Side-chain edits in a minibinder against a nucleotide pyrophosphohydrolase

A tyrosine on a helix is the landmark of this site on a nucleotide pyrophosphohydrolase from Cyanophyceae, a surface that also takes in strands and loops. The binder is a helical miniprotein of 83 residues. All structures and binding effects described here are computed predictions, and none has been measured.

Target sequence: MTAIGIKPSTFLPQGLRLERTHNLTLFKFTDELGERMQTLLDKKKDDQLTPDETLELEAIGELDDIFSYINAVMMAALPATTLEQTTNAQQT

Starting binder sequence: SLGSYSEEEAEIVAEILAIIFQVRHKVPDASKSVRDFLEELIEYLKETYGELAEKMIEKDLENPEVTTPEELYDLNMDVWLQN

A model of the two together, with the target as the first chain:
């Protein structure tokens, strides 16, 4: 059974941007995917999501969670001093 | 044979693979959703970049002691540079 939802990988490569920082490369949304997500969130506020758009928004949310996890692993691999500085900067 | 790939293509694939393999080395027991995504990202790279991705992946798998992103990136770029 393969038709139960949209996989986060559906948004590759056009949804993935590599953002280079001082000692890290992080996974981020492209501007295009970020704009699409905002459009879907606005539709949700107005109760206008179609069933397909609901699945799409859920998949984008899962992708965001996955990027956040991967990015946290990359940050945790830094030396303890660098990790504390990076974690404080990223608290917002 | 890898000379048909541009430096930009090599850098993109090398950098993504360095992240993938660092995460797999650091957290081999990551959640199923993360592990599945990394596998699908690997398959996407193989489908999009063909032999370039396949040879870099093979090199990373053959060198499990290489675990930092800078070392993984250099290992991957050497695949393109030497082929």
């Amino acid at each position: 059974m393969t038709a139960i939802g949209i996989k986060p990988s559906t948004f590759l490569p056009q949804g993935l941007r590599l953002e280079r920082t001082h000692n890290l490369t992080l996974f981020k949304f492209t501007d295009e995917l970020g704009e699409r997500m905002q459009t879907l969130l606005d539709k949700k506020k107005d109760d206008q999501l179609t069933p397909d758009e609901t699945l799409e928004l859920e998949a984008i949310g899962e992708l965001d969670d996955i990027f956040s996890y991967i990015n946290a692993v990359m940050m945790a691999a830094l030396p303890a001093t660098t990790l504390e500085q990076t974690t404080n900067a990223q608290q917002t | 044979s890898l000379g048909s790939y541009s430096e930009e293509e090599a850098e993109i694939v090398a950098e993504i693979l360095a992240i993938i393999f660092q995460v797999r080395h650091k957290v081999p027991d990551a959640s199923k959703s993360v592990r599945d995504f990394l596998e699908e990202l690997i398959e996407y790279l193989k489908e999009t970049y063909g032999e370039l991705a396949e040879k870099m992946i093979e090199k990373d798998l053959e060198n499990p002691e290489v675990t930092t992103p800078e070392e993984l990136y250099d290992l991957n770029m050497d695949v393109w540079l030497q082929n």

Each mutant carries one edit to the binder and is compared with the template, meaning the best design so far. The starting binder is the first template.

Does predicted binding go up, go down or stay flat after Val34→Asp? It goes far down. Val34, on the binder's second helix, rests against the target's Tyr69, whereas the mutant cannot be placed on the target with confidence. A likely reason is the cost of stripping water from a carboxylate beside an aromatic ring.

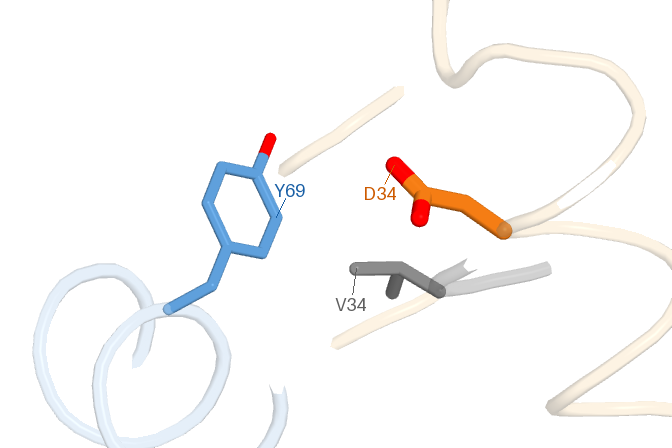
Val34→Asp near the target's Tyr69, with the mutant laid onto the template's pose, the old side chain gray, the new one orange and the target residue blue. The close-ups each come from a single predicted structure, whose polar contacts are dashed; the text goes by what most predictions agree on, which may be fewer bonds.

Does Ser31→Pro reduce the binder's predicted affinity? No, it raises it, and this mutant becomes the template. The loop serine has no stable contact with the target, but proline meets the target's Tyr69. Binder residues Ser33 and Phe37 also gain contacts with the target's Ile66 and Ser9, respectively. Proline may both stiffen the loop and offer the tyrosine a nonpolar surface.

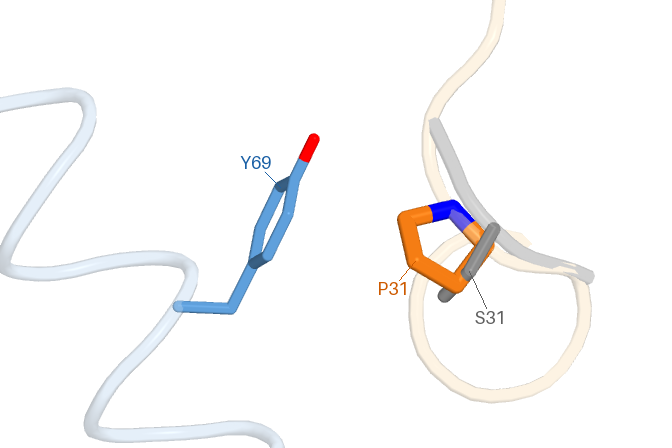
Ser31→Pro beside the target's Tyr69.

Is Ser33→Ala predicted to be beneficial, detrimental or neutral? Neutral, so the template keeps serine. Both side chains touch the target's Ile66 from the binder's second helix, which suggests that the hydroxyl contributes little.

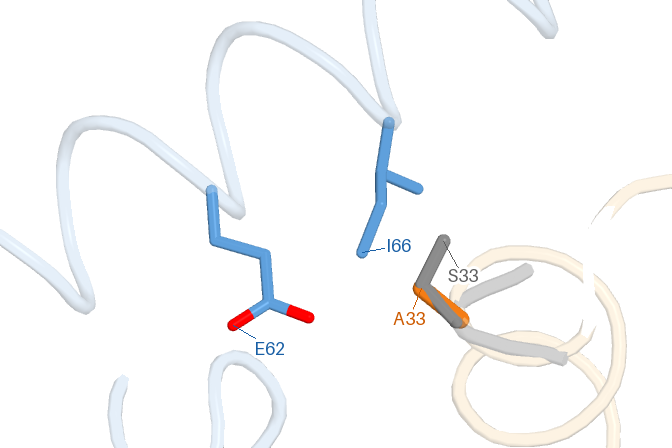
Ser33→Ala with the target's Glu62 and Ile66.

Does Glu40→Asp improve modelled binding, or is it a liability? It improves binding and is carried forward. Either acid on the binder's second helix forms a salt bridge with the target's Lys7 and a hydrogen bond with its Ser9, while the binder's Ser33 loses its contact with the target's Ile66. These contacts do not explain the gain, though a shorter side chain may give up less freedom on binding.

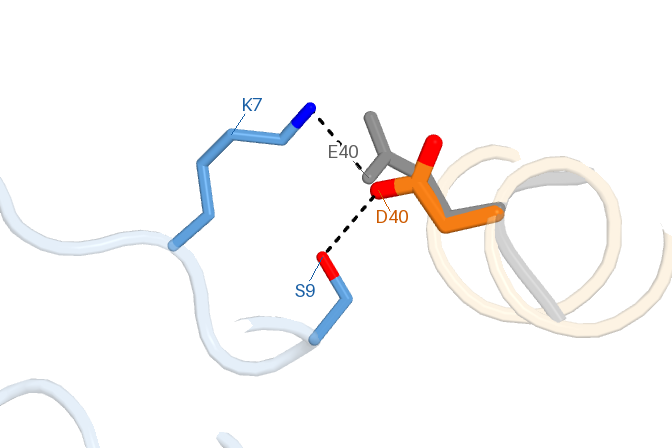
Glu40→Asp with the target's Lys7 and Ser9.

Is the Ile19→Lys mutant expected to bind better or worse than the template? Worse. From the binder's first helix, Ile19 lies against the target's Thr25, Phe27 and Met74. Lysine keeps the last two but loses Thr25, and its charge probably suits these nonpolar neighbors less well than a branched hydrocarbon does.

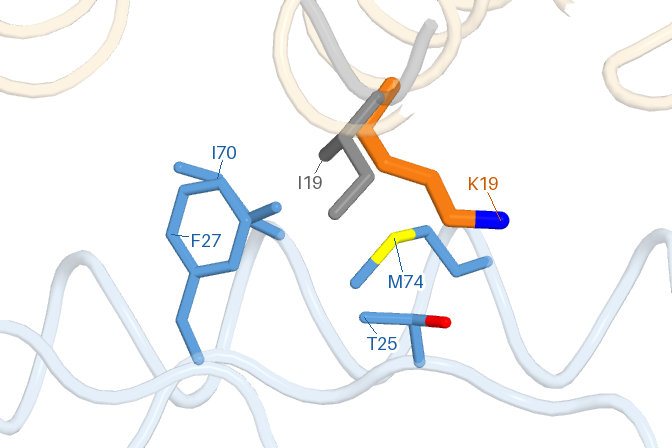
Ile19→Lys among the target's Thr25, Phe27, Ile70 and Met74.

After Glu7→Tyr, is computed binding up, down or flat? Flat. Neither residue makes a lasting contact with the target from this part of the first helix. Elsewhere, the binder's Val27 gains the target's Tyr69 and the binder's Lys26 leaves the target's Val73, with no evident net effect.

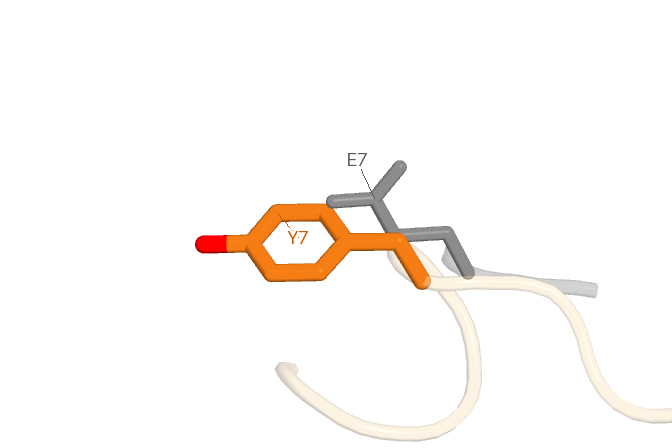
Glu7→Tyr, with no target residue near enough to draw.

Does Tyr44→Phe lower predicted affinity? No, it leaves it about as it is. Tyrosine on the second helix touches the target's Pro13, and phenylalanine touches both Pro13 and Leu12. The ring seems to serve with or without its hydroxyl, and the template keeps tyrosine.

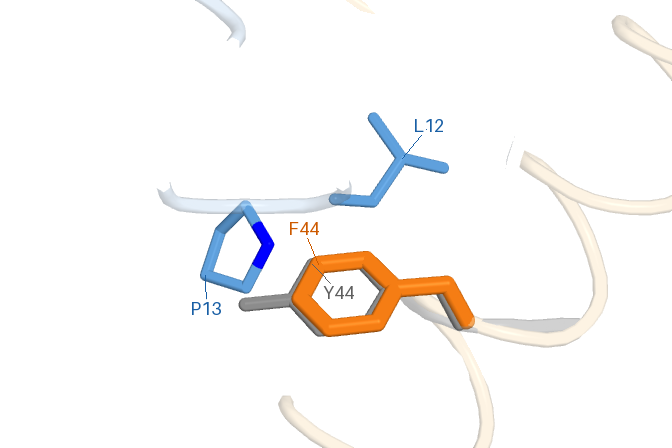
Tyr44→Phe beside the target's Leu12 and Pro13.

Which label fits the prediction for Leu41→Trp: beneficial, detrimental or neutral? Detrimental, and strongly so. Leu41, on the second helix, fits against the target's Leu12 and Phe27, and tryptophan reaches its Leu16 as well. The binder's Val27 and Phe37 also gain contacts, but its Glu15 loses its hydrogen bond and packing with the target's Thr25, and its Ile16 parts from the target's Leu18. The bulky ring may wedge the first helix away from the target's strands.

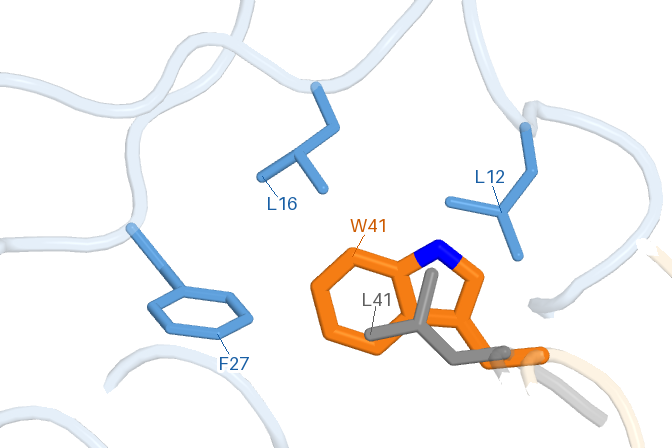
Leu41→Trp with the target's Leu12, Leu16 and Phe27.

Is Phe37→Pro a help to predicted binding or a liability? It is a severe liability. Phe37 nestles among the target's Ser9, Leu12, Leu63, Ile66, Phe67 and Ile70, and with proline no reliable binding arrangement emerges. The edit probably empties a largely hydrophobic pocket, and it may also distort the binder's second helix, since proline cannot donate a backbone hydrogen bond.

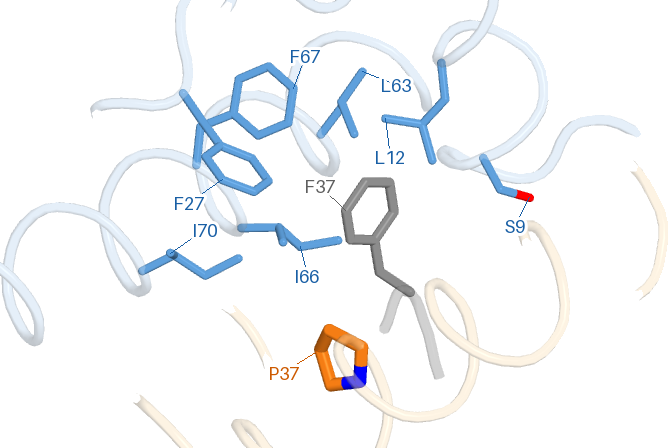
Phe37→Pro among the target's Ser9, Leu12, Phe27, Leu63, Ile66, Phe67 and Ile70.

Does Ala30→Leu leave modelled binding better or worse? Neither; it looks about equal. Both loop residues touch the target's Tyr69, so the larger one finds no new partner. The binder's Pro69, on its fourth helix, loses contact with the target's Met74, and the edit is not kept.

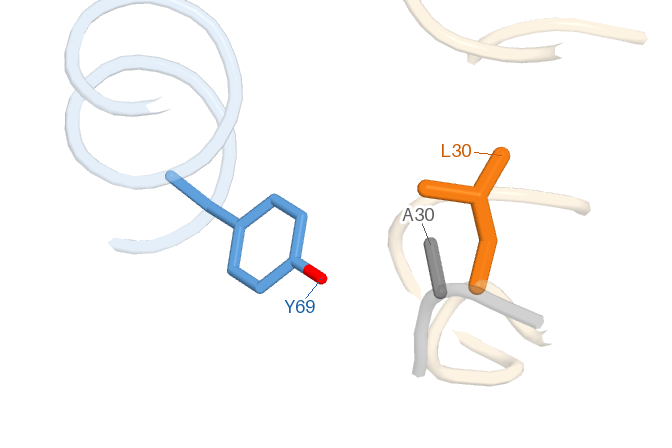
Ala30→Leu beside the target's Tyr69.

Does predicted binding rise, fall or hold after Asp40→Gln? It falls. Glutamine still touches and hydrogen-bonds to the target's Ser9, but the salt bridge to its Lys7 is gone, and the binder's Phe37 slips off that serine. Since both acids make the bridge, the missing negative charge is the likeliest cause.

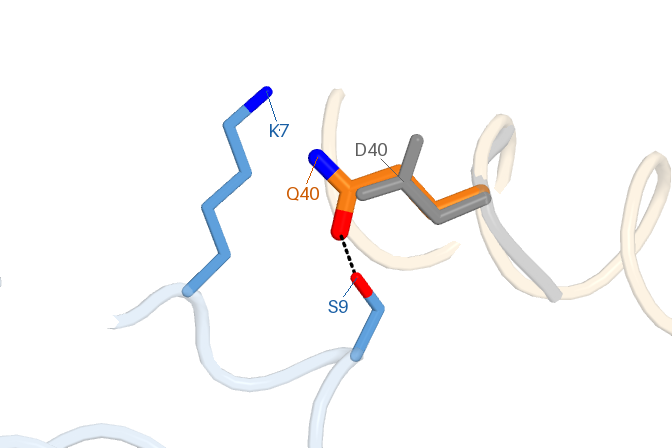
Asp40→Gln with the target's Lys7 and Ser9.

Does Phe37→Lys reduce the expected affinity? Yes, greatly. Lysine touches only the target's Ile66 and Tyr69, abandoning most of the pocket, and the binder shifts on the target. Its Ile16 and Val23 gain contacts, while its Glu15, Lys26 and Ala30 lose some. As with proline, the loss of the ring from a hydrophobic pocket is a plausible cause.

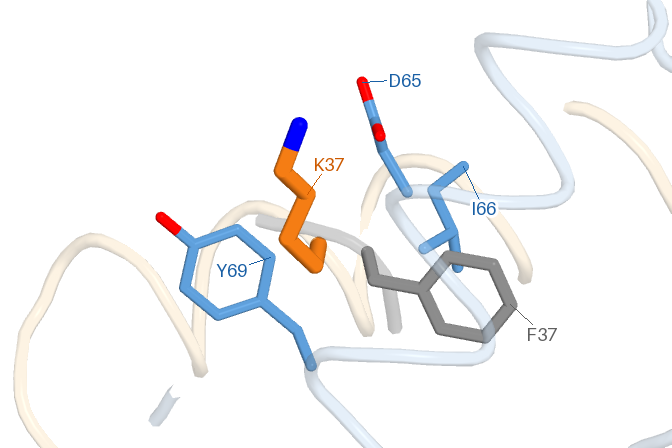
Phe37→Lys with the target's Asp65, Ile66 and Tyr69, the old binder laid onto the new pose.

Is the computed effect of Glu15→Gln beneficial, detrimental or neutral? Neutral, and glutamate stays. Glu15, on the first helix, makes a salt bridge with the target's Arg20 and a hydrogen bond with its Thr25, whereas glutamine simply leans on the target's Leu18 and Thr25. Perhaps those polar bonds only just repay the cost of displacing water.

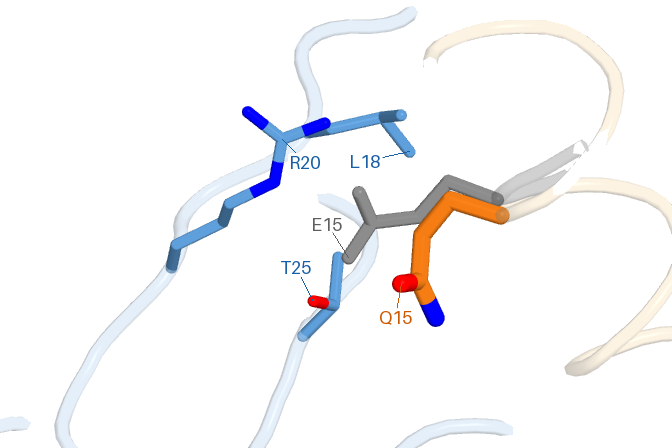
Glu15→Gln with the target's Leu18, Arg20 and Thr25.

Does Val23→Lys improve predicted binding, or is it a liability? It is a major liability. Valine on the first helix sits against the target's Val73. Lysine keeps that contact and reaches the target's Ala77, but the binder's Lys26 and Val27 both lose hold of Val73. A long, charged side chain seems to disrupt the close fit on this nonpolar patch.

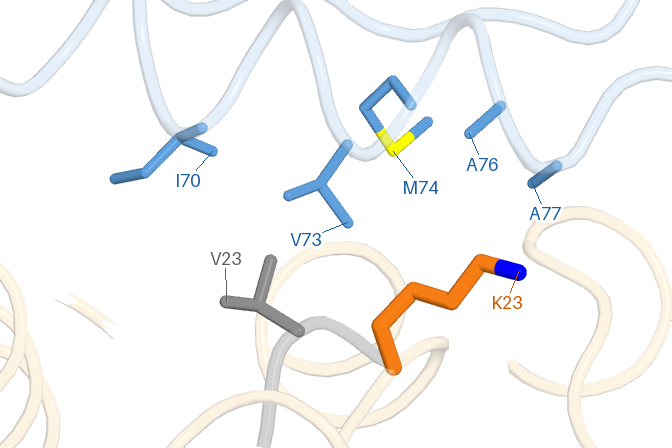
Val23→Lys among the target's Ile70, Val73, Met74, Ala76 and Ala77.

With Ile12→Tyr, is binding predicted to be better or worse than the template's? Better, and this mutant is the new template. Isoleucine on the first helix only grazes the target's Leu18, while tyrosine settles against it. The longer aromatic side chain probably covers nonpolar strand surface that isoleucine can hardly reach.

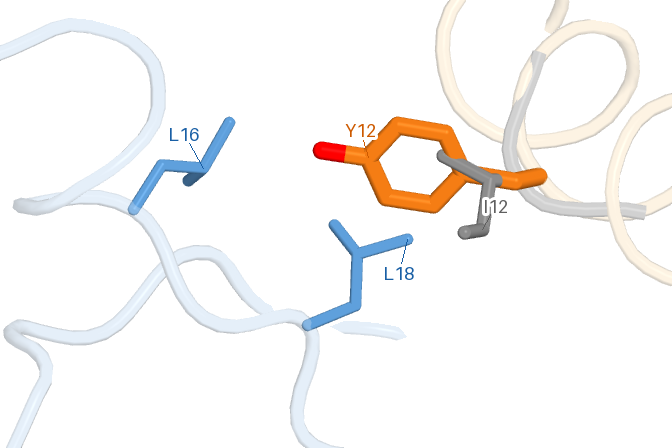
Ile12→Tyr beside the target's Leu16 and Leu18.

Is modelled binding up, down or flat after Gln22→Tyr? Flat. Glutamine on the first helix contacts the target's Met74, and tyrosine adds its Val73 and Ala77. The contacts do not explain why the wider footprint brings no gain, and glutamine stays.

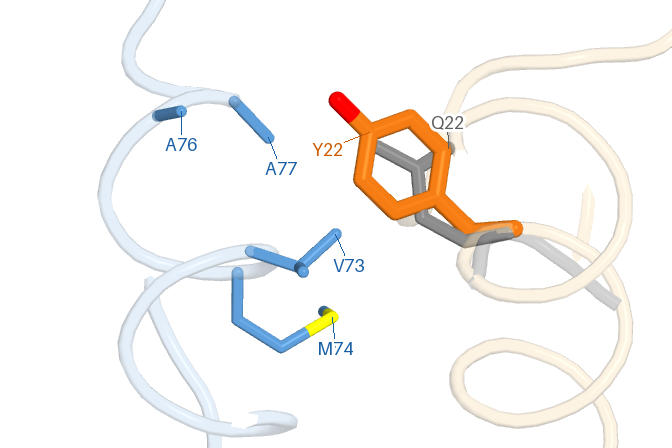
Gln22→Tyr with the target's Val73, Met74, Ala76 and Ala77.

Does Ser33→Gln cost the binder any predicted affinity? No, it stays about the same. In this template serine only brushes the target's Glu62 and Ile66, and glutamine makes fuller contact with Ile66. Together with the alanine mutant, this suggests a tolerant position at the edge of the interface.

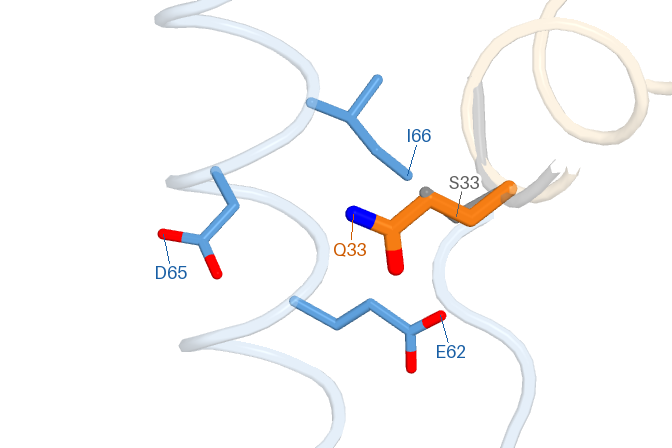
Ser33→Gln with the target's Glu62, Asp65 and Ile66.

Is Asp40→Leu beneficial, detrimental or neutral for computed binding? Highly detrimental. Leucine can form neither the salt bridge to the target's Lys7 nor the hydrogen bond to its Ser9, which it scarcely reaches, and the binder's Phe37 loses that serine too. Glutamine keeps the hydrogen bond and suffers less, so both polar interactions appear to count.

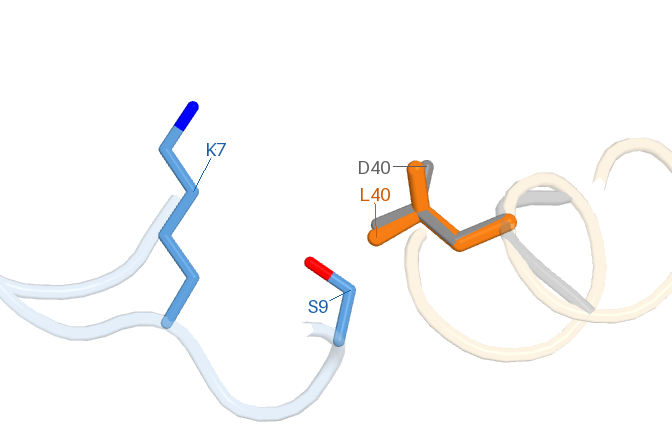
Asp40→Leu with the target's Lys7 and Ser9.

Does Ser4→Asn make predicted binding better or worse? Neither; it is about level with the template, which stands. Neither residue holds a contact with the target from this loop near the binder's amino terminus, which probably explains the indifference.

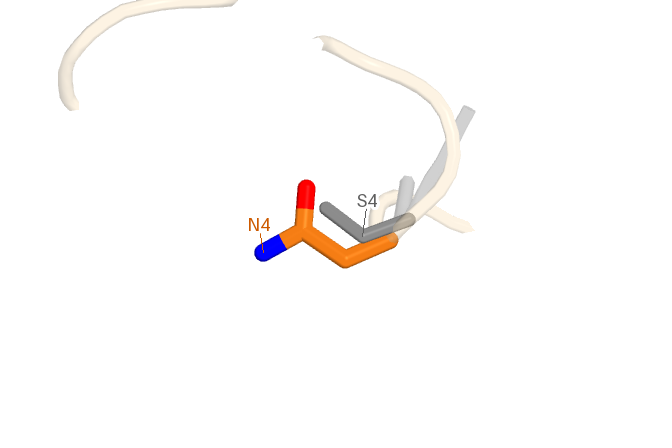
Ser4→Asn, with no target residue close enough to draw.

The best design overall is Ile12→Tyr + Ser31→Pro + Glu40→Asp. It is predicted to bind far better than the starting binder, and its interface is modelled with confidence.

Final binder sequence: SLGSYSEEEAEYVAEILAIIFQVRHKVPDAPKSVRDFLEDLIEYLKETYGELAEKMIEKDLENPEVTTPEELYDLNMDVWLQN

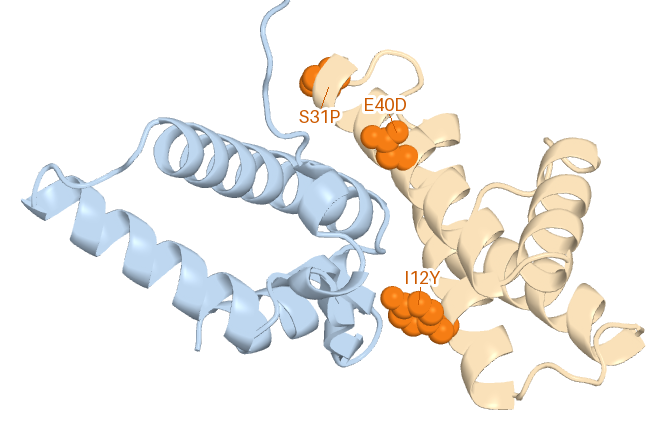
The final complex, with the target pale blue, the binder pale orange and the side chains from Ile12→Tyr + Ser31→Pro + Glu40→Asp as orange spheres.

Against this target, the predictions favor a well-fitted hydrophobic face with one well-placed acid. On the binder's second helix, that means Phe37 in the pocket lined by the target's Leu12, Leu63, Ile66, Phe67 and Ile70, a moderately sized Leu41 against the target's Leu12 and Phe27, and a short acid, Asp40, pairing with the target's Lys7 and Ser9. The target's Tyr69 is well served by the binder's nonpolar Val34 and Pro31. On the first helix, the favored residues are Ile19 against the target's Phe27 and Met74, compact Val23 against its Val73, and aromatic Tyr12 against its Leu18.

The predictions disfavor lysine at binder positions 19, 23 and 37, aspartate at 34, proline at 37, tryptophan at 41 and loss of the charge at 40. Binder positions 4, 7, 15, 22, 30, 33 and 44 tolerate the edits tried without gaining from them. Extra contacts alone do not secure better predicted binding; the favored side chains match the size and polarity of the target surface they face.